# Substitutions in an antibody Fv against an XRE family regulator

The target was an XRE family transcriptional regulator from Alphaproteobacteria.

Target sequence: MIPSQCIAARELLRLSQEQLADMADLSISTIDDFEQGRPVPDCLVATIQVALEAAGVEFIPESGGRPGVHLMKHR

Starting Fv, numbered sequentially along each chain: VH: EVQLQQSGAELVRPGSSVKISCKGSGYTSTSYTINWVKQRPGQGLEWIGQIDIAKGYANYNGKFKGKATLTADKSSSTAYMQLSSLTSEDSAVYFCASLDVGLGRGLGFWGQGTSVTVSS VL: DIVLTQSPASLTVSLGQRATISCRASESLLDGNVINLHWYQQKPGQPPKLLIYRASNLASGIPARFSGSGSRTDFTLTINPVEADDVATYYCQQTKNDIKTFGGGTKLEIK

Modelled complex:
Amino acid sequence: MIPSQCIAARELLRLSQEQLADMADLSISTIDDFEQGRPVPDCLVATIQVALEAAGVEFIPESGGRPGVHLMKHR
Amino acid sequence: EVQLQQSGAELVRPGSSVKISCKGSGYTSTSYTINWVKQRPGQGLEWIGQIDIAKGYANYNGKFKGKATLTADKSSSTAYMQLSSLTSEDSAVYFCASLDVGLGRGLGFWGQGTSVTVSS
Amino acid sequence: DIVLTQSPASLTVSLGQRATISCRASESLLDGNVINLHWYQQKPGQPPKLLIYRASNLASGIPARFSGSGSRTDFTLTINPVEADDVATYYCQQTKNDIKTFGGGTKLEIK
Repeated sequence: MIPSQCIAARELLRLSQEQLADMADLSISTIDDFEQGRPVPDCLVATIQVALEAAGVEFIPESGGRPGVHLMKHR
Repeated sequence: EVQLQQSGAELVRPGSSVKISCKGSGYTSTSYTINWVKQRPGQGLEWIGQIDIAKGYANYNGKFKGKATLTADKSSSTAYMQLSSLTSEDSAVYFCASLDVGLGRGLGFWGQGTSVTVSS
Repeated sequence: DIVLTQSPASLTVSLGQRATISCRASESLLDGNVINLHWYQQKPGQPPKLLIYRASNLASGIPARFSGSGSRTDFTLTINPVEADDVATYYCQQTKNDIKTFGGGTKLEIK
């Protein structure tokens, strides 16, 4: 997951940085640091991604293609 | 309602290891975070670390790196904490806890605690 | 790590009186637009119980005689009036950082 994907995922889910921080059990500053391109430990980035995936976001892999995000279908 | 059920009390010898569990139920999300907290007899609370239940990514208080190892099993909704190289300083009650989401990362749900006693 | 200093370490009050507990942080607990300071009650032999979140908000099911106030570094938990059921140790906790810390606790006793 890259910063632009995190921002797009929050917008798809209609979440503030504060709401995402609560969901991921991380500080608001960690979410903002990552989205601004500042260094964040890989394990914390992974924690943010897990929270977004649990909320119904699918990340399109960065390798060889166009990184992106979309909502998973709901039943 | 969210509930956290911890494994039973442990009486162990110095230098050994112990693994305690925390089983969650009542969650609406497919992922949540389990926090671990230490309390020695008559002492305050110390945060050990946290782990996400879905993928097992852990974040530790530096004081407990090398002492505590957090793992998780998503299929059983169970978090584990292993304590290694036990000494009398590790004798404590250990709590698992999780957020009540939307309450500013306040720990709204707590297990009953697991007593670990390290005795010669 | 953010250090939380609670005062007093112990407090004895009469039933029906006001109890005031202080928590001081080593740095501002402002993160974005919120103050991430929480209060817990712990009775002997029980897990901690969340009382107040984000300095001043009552958790679900907590009586209105509990209240919290403060800003940035200086915080107060108030119990008014004190009832017999309030005999416990009270902890503040910060979640401004990814590493969480607790205050040292304040033991409340009834005369």

Every structure and binding change here was predicted by computation, and none was confirmed by measurement.

## 1. Heavy 31 and light 98

We began with heavy S to Y at position 31 and light D to N at position 98. Heavy S31 had grazed target V50 and A54, while light D98 had packed against target L26 and hydrogen-bonded to S27 and T30.

Predicted affinity decreased sharply, so the starting design remained our reference. No reliable pose emerged, although the bulky tyrosine may have been hard to accommodate.

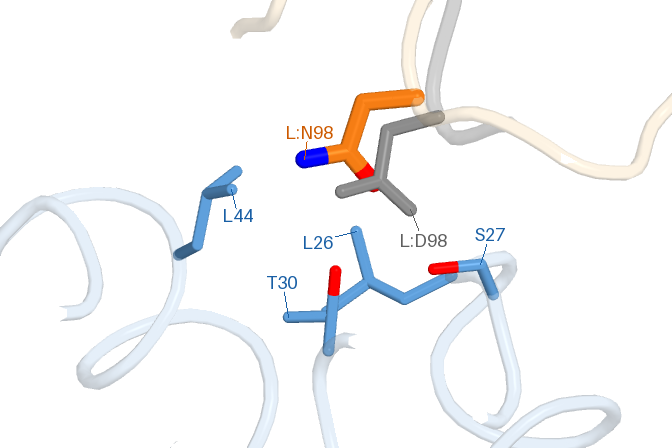
Light D to N at position 98, overlaid on the reference pose near target L26, S27 and T30, with the old side chain gray, the new orange and the target blue. In every panel, a dashed line is a polar contact in that particular model; the text goes by what most predictions agree on, which may be fewer bonds.

## 2. Heavy 31, 58, 104 and 105

This mutant combined heavy S to R at position 31, A to V at 58, G to D at 104 and R to Y at 105. The first three residues had only brushed the target, but R105 had salt-bridged target D25 and hydrogen-bonded to the backbone of D25 and L26.

In predicted binding, this was a long step backward, with no trustworthy pose. Removing a positive charge and adding a negative one near target D22 and D25 was a plausible cause.

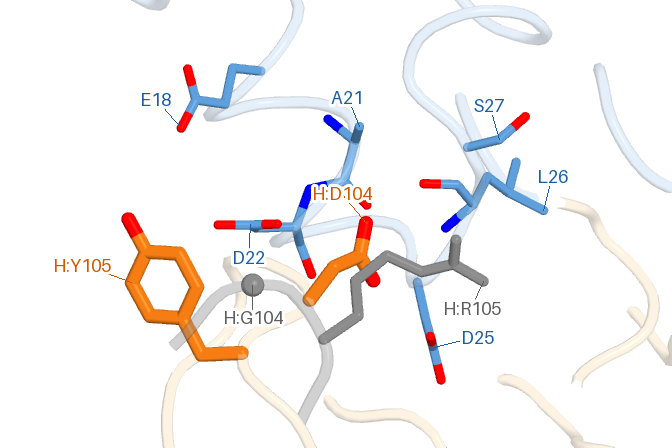
Heavy R to Y at position 105 and G to D at 104, overlaid on the reference pose near target D22, D25 and L26.

## 3. Heavy 35, 102 and 103, and light 100

Next came heavy N to Y at position 35, G to Y at 102 and L to H at 103, with light K to M at 100. Heavy N35 had hydrogen-bonded to target D25, and light K100 had salt-bridged it. Heavy G102 had skimmed target D22, while L103 had no steady contact.

The prediction: a much worse binder. The pose was uncertain, but replacing those polar partners probably left the charge of target D25 poorly satisfied.

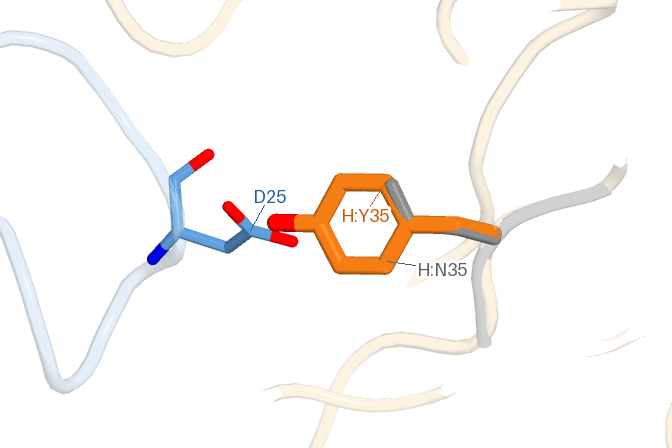
Heavy N to Y at position 35, overlaid on the reference pose beside target D25.

## 4. Heavy 52

Here we had one substitution, heavy D to Q at position 52. The aspartate had just reached target V50.

This mutant probably bound better, by the prediction, and became the reference. Heavy Q52 packed against target V50, although heavy R105 lost its packing on target D25. A longer, uncharged side chain presumably suited the nonpolar valine better than a carboxylate did.

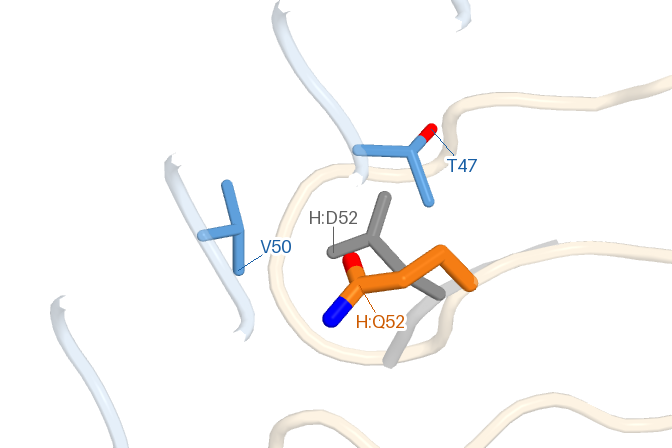
Heavy D to Q at position 52, with target T47 and V50.

## 5. Heavy 29, 31 and 35, and light 96

We then had heavy S to N at position 29, S to E at 31 and N to K at 35, plus light K to R at 96. Both serines had grazed the target around A54, heavy N35 had hydrogen-bonded to target D25, and light K96 had brushed target S27.

Computed affinity fell steeply. Heavy K35 salt-bridged target D25, and heavy E31 bonded to the backbone of target A54. However, heavy T33, Q50 and L99 all lost contacts with D25, suggesting that the lysine had disturbed a close-fitting pocket.

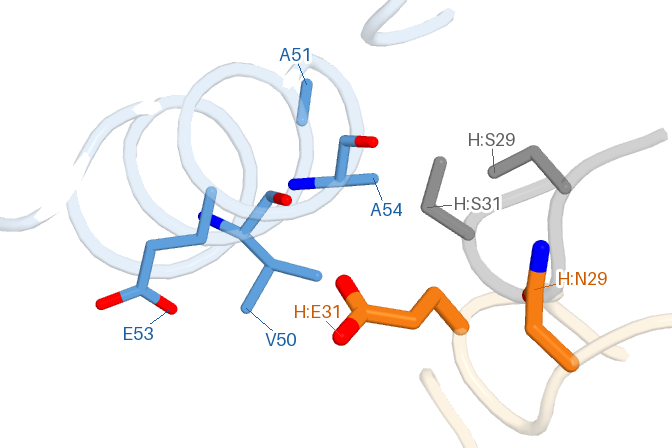
Heavy S to E at position 31 and S to N at 29, with target V50, A51, E53 and A54.

## 6. Heavy 31, 33, 99 and 105

These substitutions were heavy S to K at position 31, T to Y at 33, L to Y at 99 and R to L at 105. S31 had lightly touched the target helix around V50. T33 and L99 had packed against target D25, which R105 had salt-bridged.

Modelled binding took a large step backward, and no dependable pose was found. The tyrosines may have crowded target D25 just as it lost its arginine partner.

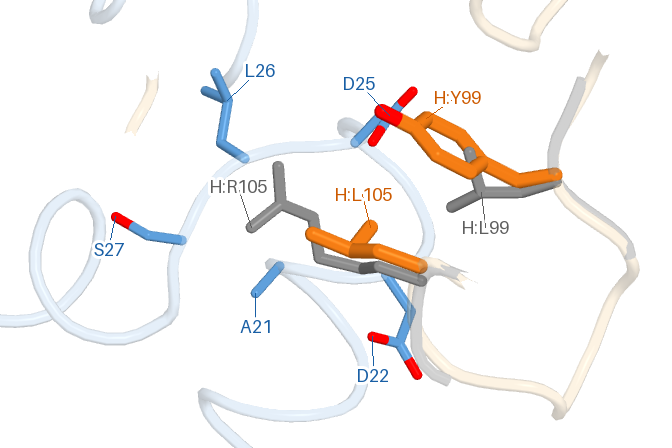
Heavy R to L at position 105 and L to Y at 99, overlaid on the reference pose near target D22, D25 and L26.

## 7. Heavy 99

Now consider heavy L to E at position 99, on its own. The leucine had rested against target D25.

The computed result: a far weaker binder, without a credible pose. This time one substitution was responsible, most likely because it put a carboxylate next to the target's own.

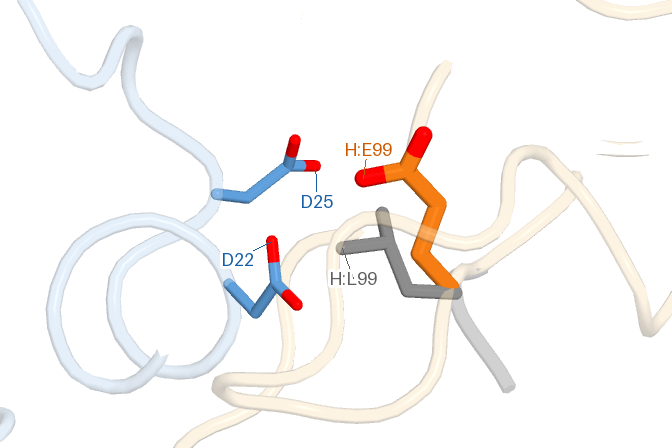
Heavy L to E at position 99, overlaid on the reference pose near target D22 and D25.

## 8. Heavy 31, 35, 57 and 99

This mutant carried heavy S to Y at position 31, N to Y at 35, Y to L at 57 and L to V at 99. S31 had grazed target V50, A51 and A54, and Y57 had packed against target A46 and V50. N35 and L99 had flanked target D25.

The mutant was expected to bind much worse, and its pose was unresolved. Tyrosines at heavy 31 and 35 had each appeared in an earlier loss, which made them suspects, though neither was tested alone.

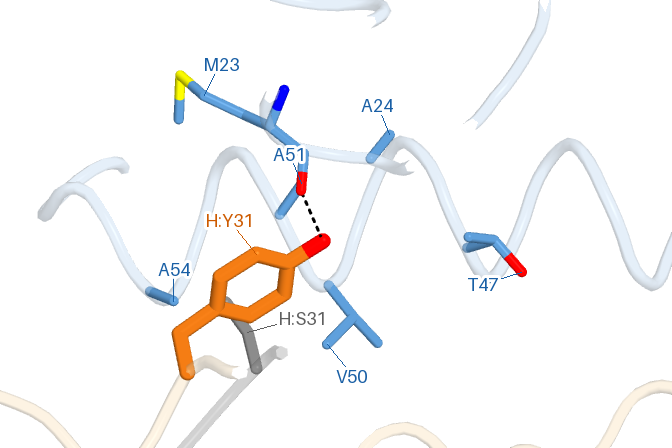
Heavy S to Y at position 31, with target M23, V50, A51 and A54.

## 9. Light 54 and 98

On the light chain, we had R to K at position 54 and D to L at 98. R54 had salt-bridged target E18 and D22, and D98 had hydrogen-bonded to target S27 and T30.

Predicted affinity was maintained, and the reference stayed. Light K54 kept only the bridge to target E18, while light L98 made glancing contacts around target L26. The lost polar contacts were apparently dispensable, perhaps because burying an aspartate had carried its own cost.

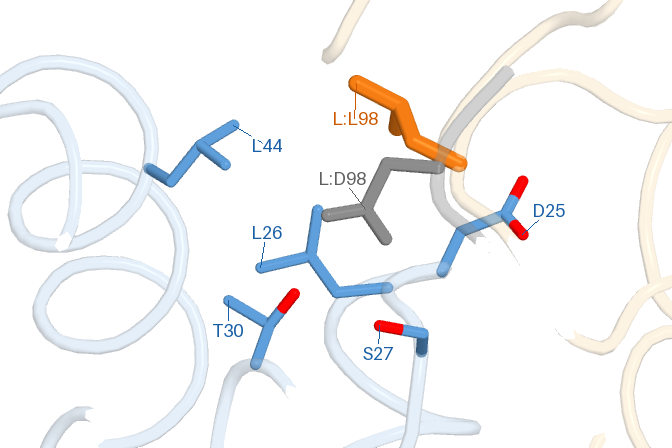
Light D to L at position 98, with target L26, S27, T30 and L44.

## 10. Heavy 57 and 99

Next were heavy Y to I at position 57 and L to I at 99. The tyrosine had lain against target A46 and V50, and the leucine against target D25.

In predicted binding, the pair was an improvement and became the reference. Heavy I57 packed against target C43 and A46, while heavy I99 kept the contact with target D25. Compact, branched side chains may have fitted more snugly, though the two effects could not be separated.

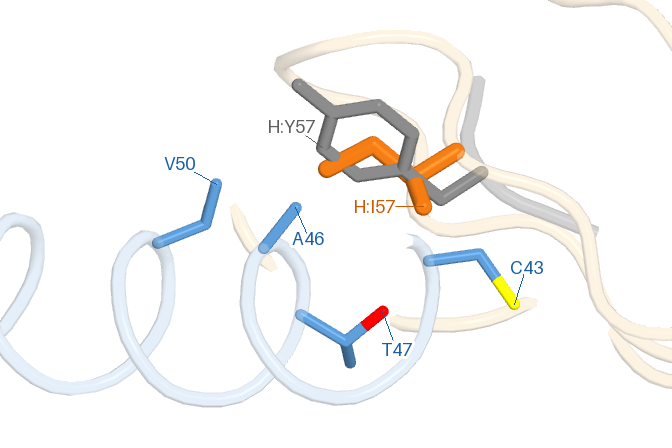
Heavy Y to I at position 57, with target C43, A46 and V50.

## 11. Heavy 29, 59 and 108, and light 36

Here we had heavy S to Y at position 29, N to I at 59 and G to H at 108, with light N to A at 36. Only heavy N59 had touched the target steadily, at L44.

The prediction: a better binder, and our new reference. Heavy I59 packed against target L44, and the other new residues made no steady contact. Heavy V101 gained packing on target M23, and light D31 added contacts with target S27 and I28. Matching isoleucine to leucine plausibly helped, but indirect effects of the others remained possible.

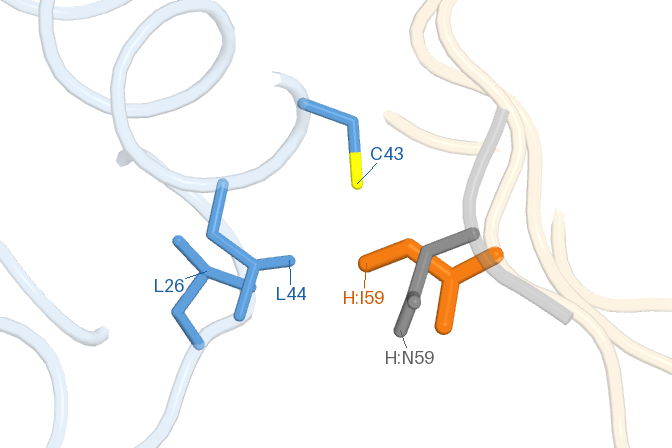
Heavy N to I at position 59, with target L26, C43 and L44.

## 12. Heavy 32 and 101

This mutant paired heavy Y to N at position 32 with V to P at 101. Y32 had made no lasting contact, while V101 had packed against target M23.

It was expected to bind about equally, so the reference stood. Neither new residue held the target steadily, suggesting that the contact with M23 contributed little.

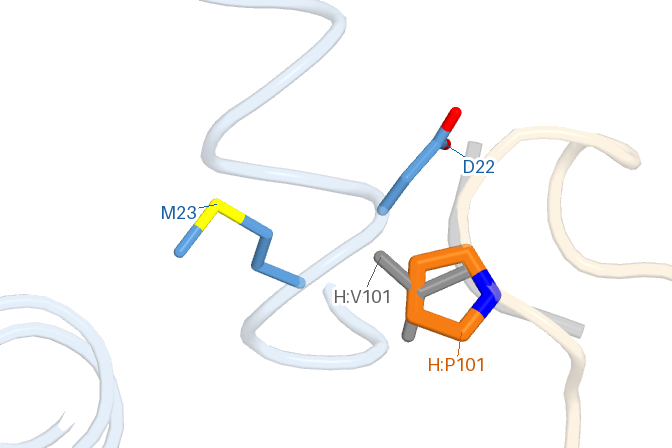
Heavy V to P at position 101, with target D22 and M23.

## 13. Heavy 31 and 101

Heavy V to P at position 101 returned, now with heavy S to A at 31. V101 had leaned on target M23, and S31 had grazed target M23, V50, A51 and A54.

Computed affinity held level, leaving the reference unchanged. Heavy A31 packed against target V50, heavy Y29 reached target M23 and A51, and heavy P101 only skimmed the surface. The added contacts evidently brought no net benefit.

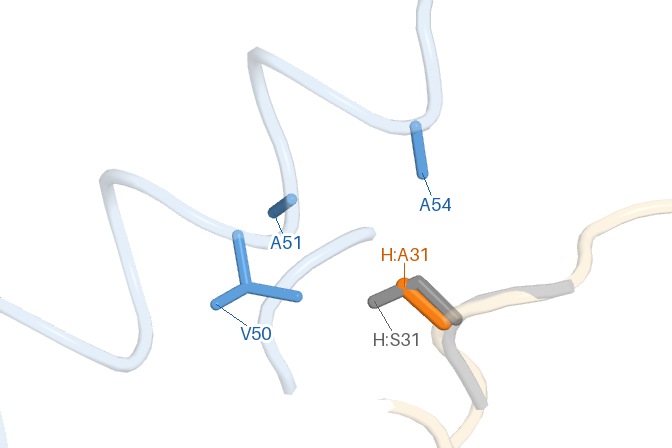
Heavy S to A at position 31, with target V50, A51 and A54.

## 14. Heavy 31, 50 and 99, and light 34

We then had heavy S to N at position 31, Q to E at 50 and I to R at 99, plus light V to T at 34. Heavy S31 had brushed the target, Q50 had hydrogen-bonded to the backbone of target D25, and I99 had packed against D25. Light V34 had packed against target E18 and I28.

For modelled binding, this was a major step backward. Heavy R99 salt-bridged target D22 and D25, but heavy E50 brought a like charge close to D25. Heavy T33, N35 and Q52 lost contacts, and light T34 lost its packing. Repulsion and crowding probably outweighed the new bridges.

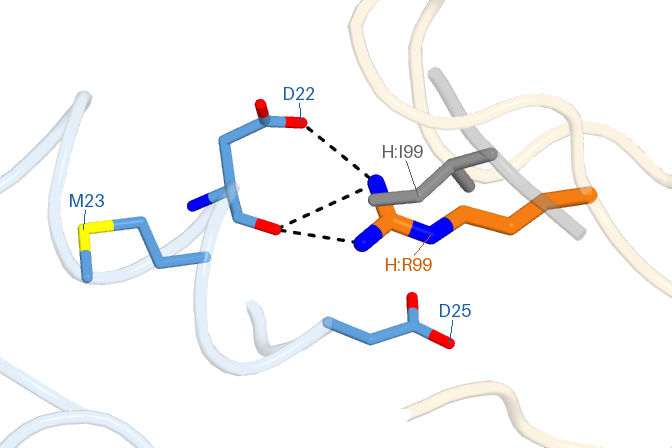
Heavy I to R at position 99, with target D22, M23 and D25.

## 15. Heavy 50 and light 34

This mutant combined heavy Q to R at position 50 with light V to L at 34. The glutamine had bonded to the backbone of target D25, and the valine had contacted target E18 and I28.

The computed result: no real change in binding, so the reference stayed. Heavy R50 salt-bridged target D25 and bonded to the backbone of A24 and D25, while light L34 lost target I28. Perhaps these effects cancelled, or D25 already had enough positive partners.

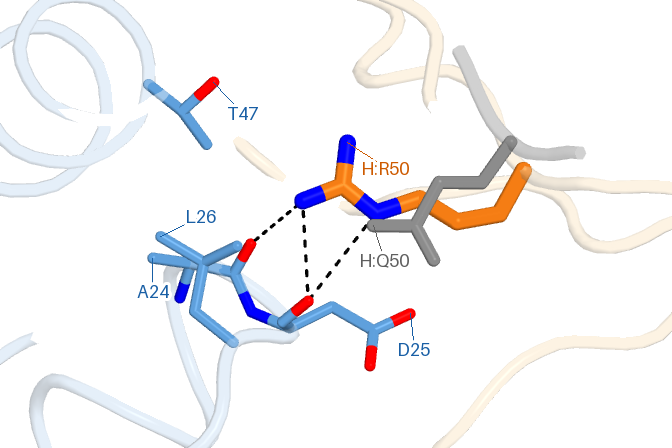
Heavy Q to R at position 50, with target A24, D25 and L26.

## What the predictions favored

The best design was mutant 11, predicted to bind far better than the start. It carried heavy Y29, Q52, I57, I59, I99 and H108, and light A36.

Final sequence: VH: EVQLQQSGAELVRPGSSVKISCKGSGYTYTSYTINWVKQRPGQGLEWIGQIQIAKGIAIYNGKFKGKATLTADKSSSTAYMQLSSLTSEDSAVYFCASIDVGLGRGLHFWGQGTSVTVSS VL: DIVLTQSPASLTVSLGQRATISCRASESLLDGNVIALHWYQQKPGQPPKLLIYRASNLASGIPARFSGSGSRTDFTLTINPVEADDVATYYCQQTKNDIKTFGGGTKLEIK

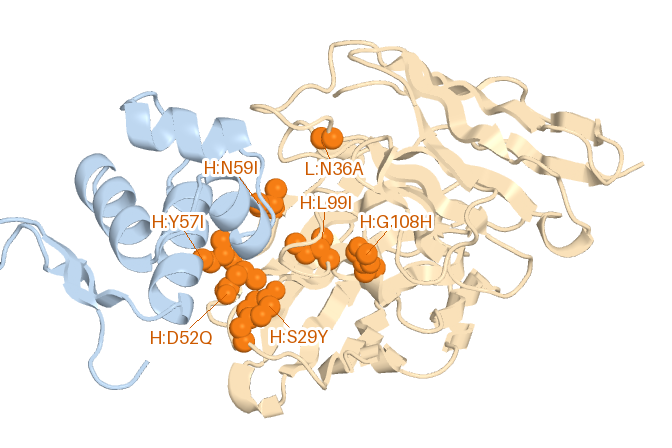
The final complex, with the target pale blue, the binder pale orange and side chains that differ from the start as orange spheres.

The modelled interface centered on target D25. The predictions favored keeping its positive partners, heavy R105 and light K100, its hydrogen-bond donors, heavy N35 and Q50, and compact packing from heavy T33 and I99. Acids or bulky aromatics in this pocket accompanied large losses, and extra salt bridges never came with a net gain.

Along target C43, L44, A46 and V50, the predictions favored uncharged packing, with glutamine at heavy 52 and isoleucines at heavy 57 and 59. Light D31 held the backbone of target I28 and S29 but was never varied, while light 54, light 98 and heavy 101 tolerated some change. At heavy 31, a small side chain looked safest, since anything larger than serine appeared only in mutants with much weaker predicted binding, although always alongside other substitutions.